How does a binder grip a helical surface made mostly of hydrocarbon, with few polar side chains to pair with? That is the problem posed by this site on a bacterial protein of the carboxymuconolactone decarboxylase family.

The target: MNGNLSEIQAELIAIGAAVAAGCEPCLRTHVRQARAIGLTDAELRMAVAVARKVKETPARLILEAAERLLAQGTESPAPPSESGCCG

The starting design, a 92-residue minibinder: DNMYAMLMTAIIKAMADAIEGFVQDVIDNYADNLSDKIRASLEYKLIMVRAYRKLLEDVLANEELSDDEEQAAEDVIDQLDDLEEAIEDLLA

Predicted starting complex, target first:
């Protein structure tokens, strides 16, 4: 599992985990280490983008649940055709 | 090989390992009397576990994976399922 590719993957994973965990000191360290072994900004941005999805998904799921619950509430069924359809 | 899937699986594995360590520590030291702070932390980790499982299920459904990549994602899903059960038992 080790080698140049494994080292590159390990640093990308470490950056991703730092973003997802919200650890700025970890992130700073791993970005520095990743650059030292030659990772490009494009590679780092990909790891961050994946980690962003990991970090944001818990919040998105709870917000989606809130939207579903509100849609079941008292504001359905009238079509959005209130008298205001004229302006 | 699918770099997106590899990163998603590996990053989630790292998060799951951290949650597992926390859950084990709670079991070992606090299971008889969970403080409100520990309970709140477990509640949020439960949300995280469910979100991570969904992300990996989406990877399995939407990405072309090698057998090794598929097995790695499924192994992490199994870990997340075990964590969900353990957390739910602690919160019960």
């Amino acid at each position: 599992m080790n080698g140049n590719l494994s080292e590159i993957q390990a640093e990308l994973i470490a950056i991703g985990a730092a973003v997802a965990a919200g650890c700025e000191p970890c992130l700073r360290t791993h970005v520095r280490q990743a650059r030292a072994i030659g990772l490009t900004d494009a590679e780092l941005r990909m790891a961050v983008a994946v980690a962003r999805k990991v970090k944001e998904t818990p919040a998105r799921l709870i917000l989606e649940a809130a939207e579903r619950l509100l849609a079941q509430g008292t504001e359905s069924p009238a079509p959005p055709s209130e008298s205001g359809c004229c302006g | 090989d699918n770099m997106y899937a590899m990163l998603m699986t590996a990053i989630i594995k790292a998060m799951a390992d951290a949650i597992e360590g926390f859950v084990q520590d709670v079991i070992d030291n606090y299971a008889d009397n969970l403080s409100d702070k520990i309970r709140a932390s477990l509640e949020y980790k439960l949300i995280m576990v469910r979100a991570y499982r969904k992300l990996l299920e989406d990877v399995l459904a939407n990405e072309e994976l090698s057998d090794d990549e598929e097995q790695a994602a499924e192994d992490v899903i199994d870990q997340l399922d075990d964590l969900e059960e353990a957390i739910e038992d602690l919160l019960a």

Every structure and binding outcome here is predicted, and none is measured. Each trial makes a swap in the binder and compares the result with the reference, the best design so far.

## Trial 1: A40S

What's the verdict on A40S? Neutral: predicted binding is essentially unchanged. Neither alanine nor serine makes lasting contact with the target from this spot on the binder's second helix. The starting design remains the reference.

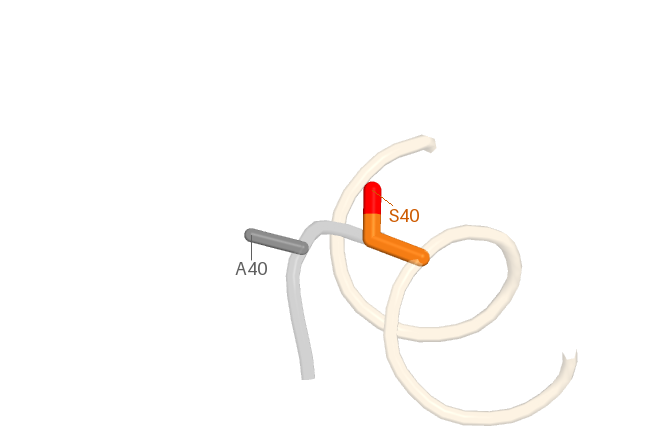
A40S, with the old side chain gray and the new one orange; target residues, otherwise blue, are too distant to appear. The close-ups each come from a single predicted structure, whose polar contacts are dashed; the text goes by what most predictions agree on, which may be fewer bonds.

## Trial 2: I47R

Does I47R outperform the reference? No, they are predicted to bind alike. Isoleucine, on the second helix, rests against target P58, while arginine reaches target I62 instead. One nonpolar contact apparently substitutes for another, and I47 stays.

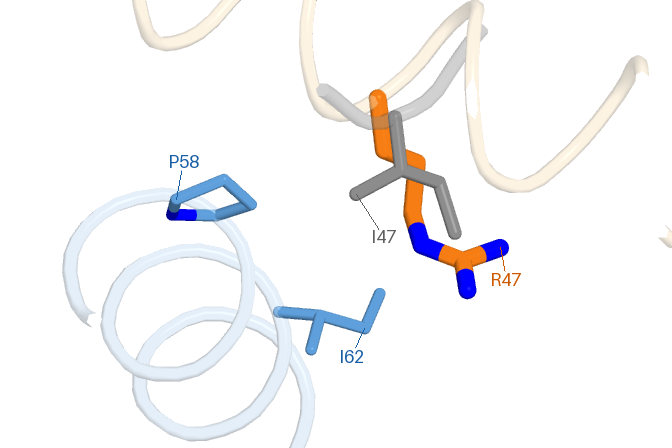
I47R beside target P58 and I62.

## Trial 3: L7Q

Does L7Q loosen the binder's hold? Yes, the modelled hold is much weaker. Leucine, on the first helix, nestles among target L12, M46, A47 and V50. Glutamine keeps those neighbours and adds a hydrogen bond to the A47 backbone, which probably cannot repay the cost of stripping water from its amide.

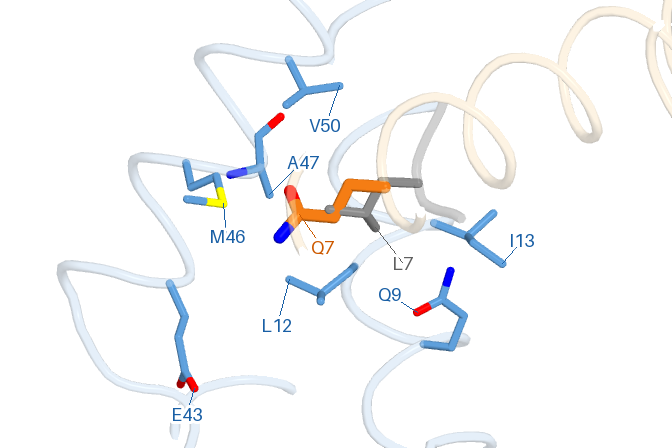
L7Q among target L12, M46, A47 and V50.

## Trial 4: A51H

Is A51H positive, negative or null for affinity? Strongly negative, by prediction. This second-helix alanine sits against target T57 and P58. Histidine retains both, hydrogen-bonds to T57 and reaches target L61, but binder K54 loses L61 and binder L55 loses T57. The bulky ring likely crowds a close fit between helices.

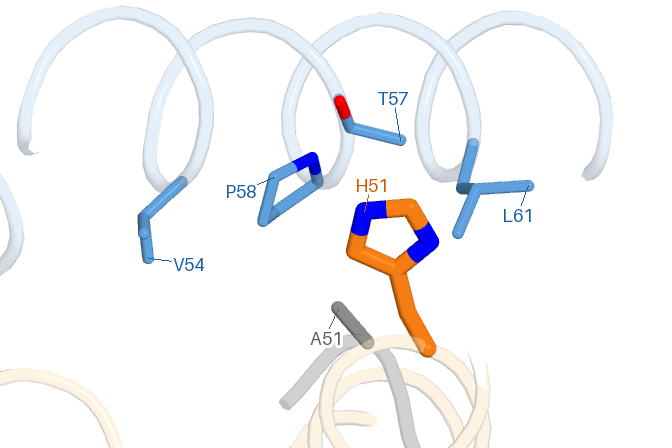
A51H with target T57, P58 and L61.

## Trial 5: L55Q

Compared with the reference, has binding improved with L55Q? No, computed binding has declined. Leucine, on the second helix, covers target K53, V54 and T57. Glutamine hydrogen-bonds to T57 and the K53 backbone but packs only against T57, and binder K54 leaves target L61. The new bonds seem a poor trade for nonpolar coverage.

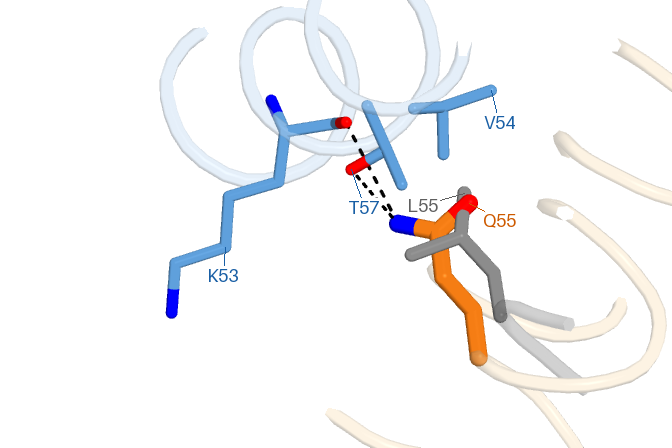
L55Q against target K53, V54 and T57.

## Trial 6: I11P

Is binding worse or better with I11P? Far worse, in the model. Isoleucine meets target G16, V50 and V54, whereas proline keeps no stable contact. Binder M3 picks up target L12, while binder K54 loses target L61. Lacking a backbone NH, proline probably disturbs the first helix as well as vacating this space.

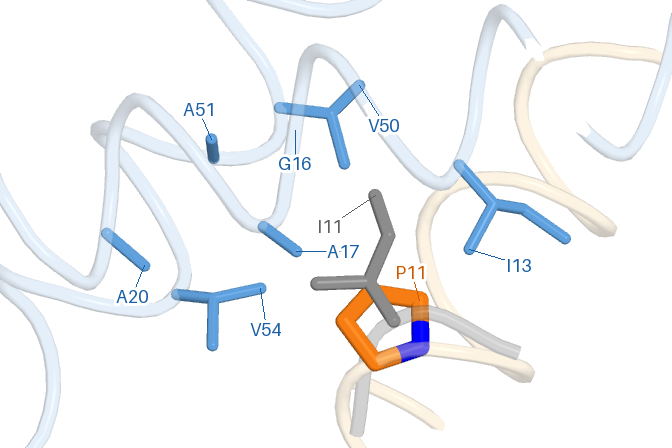
I11P near target G16, V50 and V54.

## Trial 7: L7F

How should we judge L7F? Unfavourable, with weaker predicted binding. Phenylalanine touches the same target residues as leucine, but binder Y4 loses its hydrogen bond to target K53. The ring is suitably nonpolar, yet its bulk may shift its neighbours.

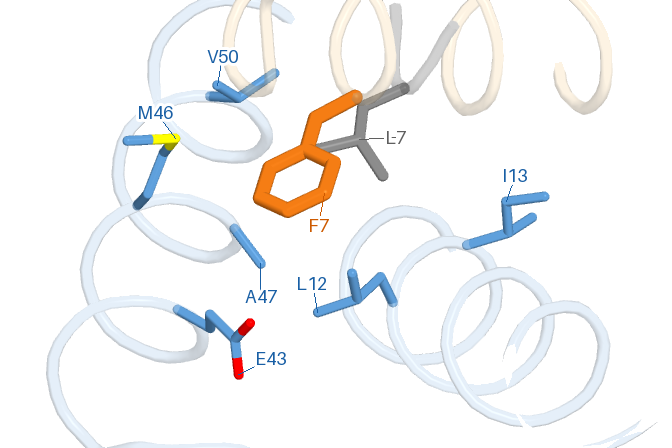
L7F among target L12, M46, A47 and V50.

## Trial 8: A14R

Does A14R beat the reference? Yes, it is predicted to bind better. This first-helix alanine only grazes target A17. Arginine lies against target I13 and A17, and binder M6 also gains contact with I13. The benefit plausibly comes from arginine's long hydrocarbon stem, since no salt bridge appears. The A14R design becomes the reference.

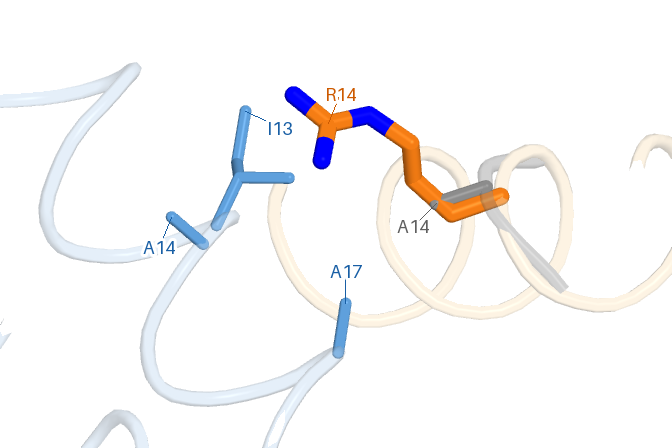
A14R beside target I13, A14 and A17.

## Trial 9: L7M

Does L7M weaken the grip? Yes, the expected grip is reduced. In the new reference, leucine contacts target L12, I13, A47 and V50. Methionine does too, but the hydrogen bond from binder Y4 to target K53 disappears. A flexible, unbranched chain may fill this pocket less snugly.

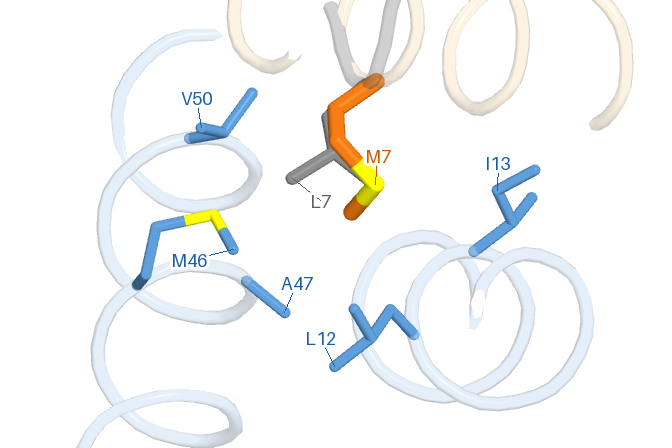
L7M among target L12, I13, A47 and V50.

## Trial 10: M15I

How would you rate M15I for affinity? Very negative, the prediction says. Methionine extends from the first helix to target A20 and A21. Isoleucine merely brushes target V54, and binder M8 loses target K53. Shorter and branched near the backbone, isoleucine apparently cannot span the gap.

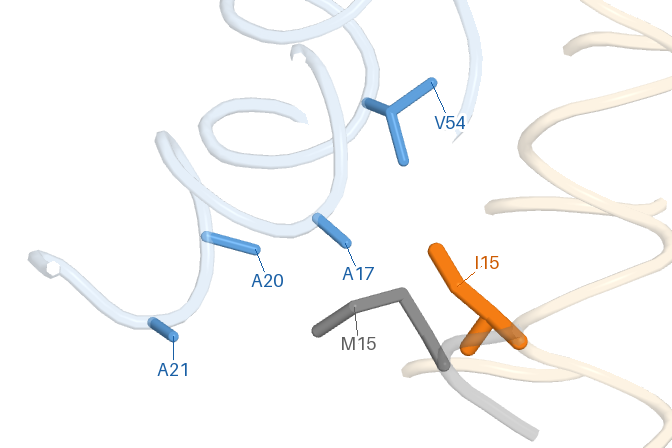
M15I with target A20, A21 and V54.

## Trial 11: I11V

Does I11V improve on the reference? No, modelled binding declines. Valine preserves isoleucine's contacts with target G16, V50 and V54 but misses target A51, and binder M8 comes away from target K53. Removing a single carbon seems to leave the pocket underfilled.

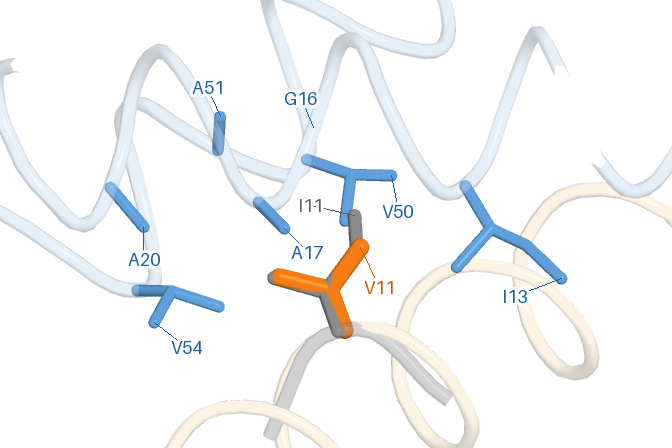
I11V among target G16, V50, A51 and V54.

## Trial 12: L7A

Better or worse with L7A? Predicted binding is much worse. Of leucine's target partners, L12, I13, A47 and V50, alanine retains only V50. Binder M6, M8 and I11 also lose target I13, K53 and A51, respectively, suggesting that leucine helps seat this whole stretch of helix.

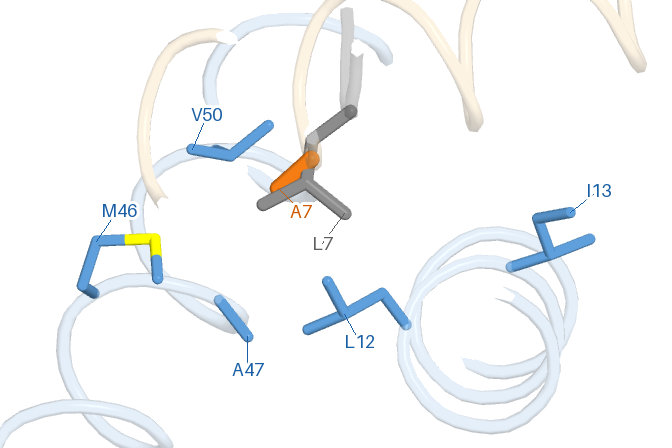
L7A with target L12, I13, A47 and V50.

## Trial 13: I12M

What's the call on I12M? Unfavourable: computed binding weakens. Either side chain reaches from the first helix to target V54, but with methionine, binder I11 loses target A51. The stiffer isoleucine may brace its neighbour, though the contacts leave the cause uncertain.

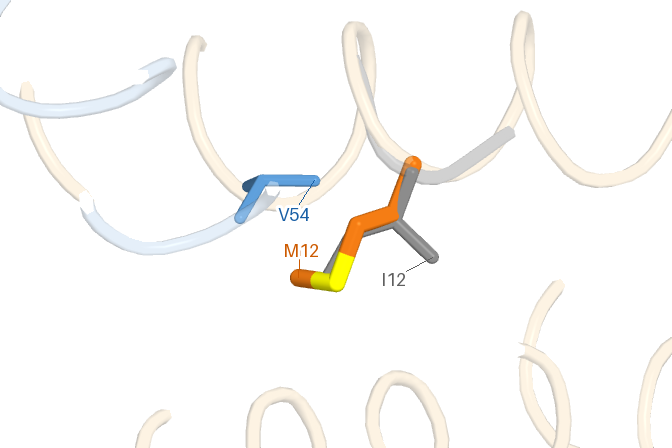
I12M beside target V54.

## Trial 14: A10G

Does A10G outdo the reference? Yes, its predicted binding is stronger. Alanine, on the first helix, presses against target I13, which glycine scarcely meets. The contacts do not explain the gain, and glycine usually destabilises helices, though losing the methyl might allow a closer approach. A14R/A10G becomes the reference.

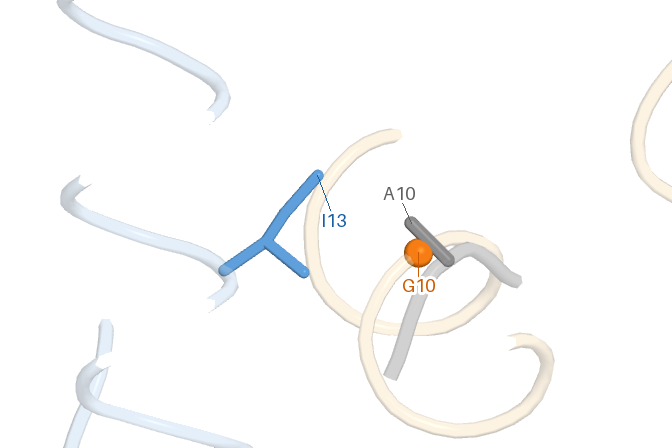
A10G beside target I13.

## Trial 15: L7I

Does L7I reduce the hold on the target? Yes, the modelled hold slackens. Isoleucine keeps target L12, A47 and V50 but drops target M46, which leucine touches in this reference. These side chains are isomers, so the position of the branch probably matters.

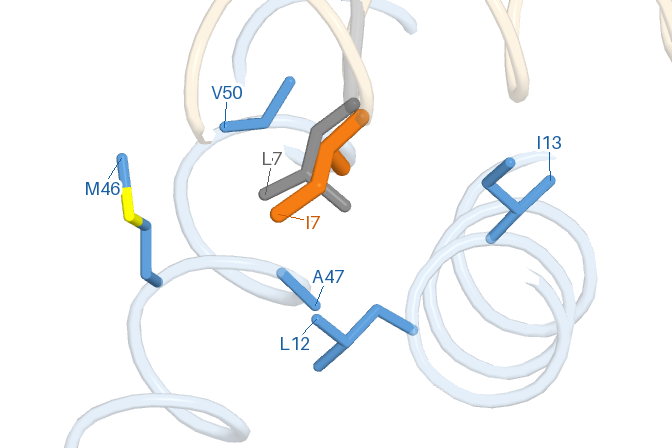
L7I among target L12, M46, A47 and V50.

## Trial 16: M3V

Positive, negative or null for M3V? Null for predicted affinity, most likely. Near the start of the first helix, valine touches target M46 as methionine does, although binder L7 loses target A47. This position seems to tolerate a shorter chain, but the reference keeps M3.

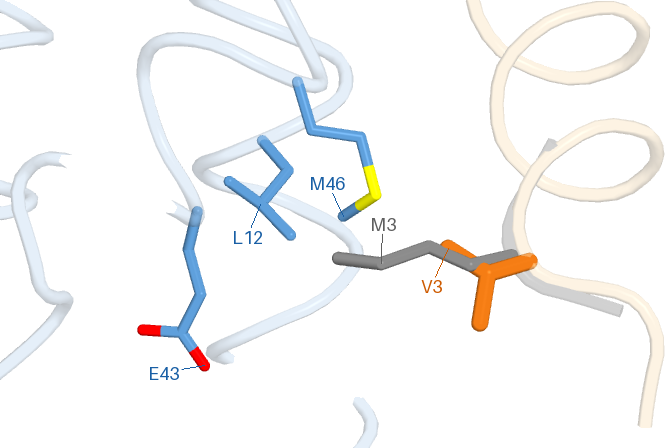
M3V near target L12, E43 and M46.

## Trial 17: I11P

Against the present reference, does I11P improve binding? No, predicted binding falls steeply. Isoleucine here contacts target I13, G16, V50, A51 and V54, while the proline variant cannot be placed reliably on the target. Lost packing and a disturbed helix are again plausible causes.

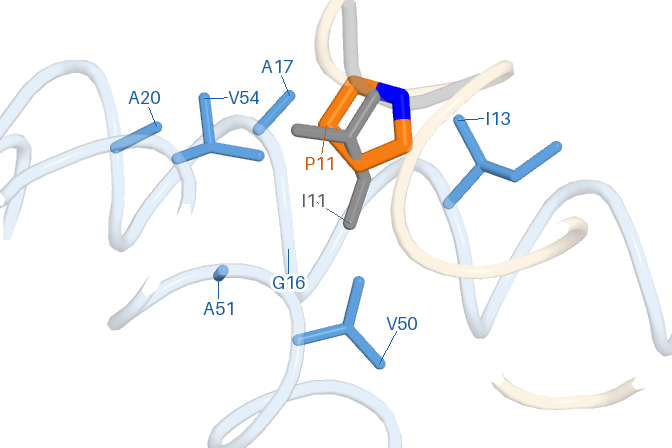
I11P overlaid on the reference pose, with target I13, G16, V50, A51 and V54.

## Trial 18: L7N

Is binding better or worse with L7N? Far worse, as computed. Leucine sits among target L12, M46, A47 and V50, but asparagine yields no trustworthy bound arrangement to inspect. A short, polar amide presumably suits neither the pocket's depth nor its chemistry.

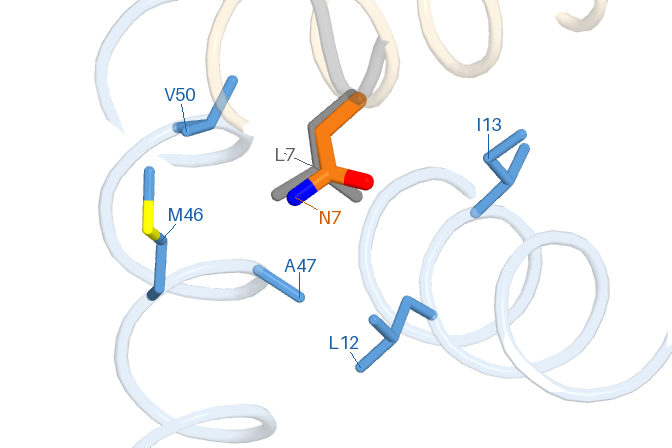
L7N overlaid on the reference pose, with target L12, M46, A47 and V50.

## What does this target want?

The best design is A10G/A14R, with a confidently modelled interface and far better predicted binding than the start.

Its sequence: DNMYAMLMTGIIKRMADAIEGFVQDVIDNYADNLSDKIRASLEYKLIMVRAYRKLLEDVLANEELSDDEEQAAEDVIDQLDDLEEAIEDLLA

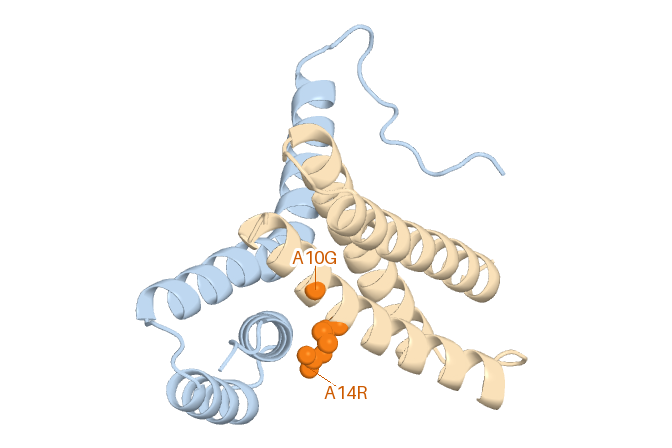
The final complex, with the target pale blue, the binder pale orange and the A10G/A14R changes as orange spheres.

The predictions favour a closely fitted nonpolar core on the binder's first helix. Position 7 does best with leucine, ahead of every smaller, larger, reshaped or polar alternative tried. Position 11 prefers isoleucine's full bulk, position 12 isoleucine over methionine, and position 15 methionine's reach toward target A20 and A21. Beside target I13, they favour glycine at binder position 10 and arginine's long side chain at 14.

On the second helix, they favour a small alanine at 51 and a nonpolar leucine at 55. Binder positions 3, 40 and 47 tolerate the swaps tried. The predictions argue against proline at 11, shortened side chains at 7, 11 and 15, and polar replacements at 7, 51 and 55, even when those bring new hydrogen bonds.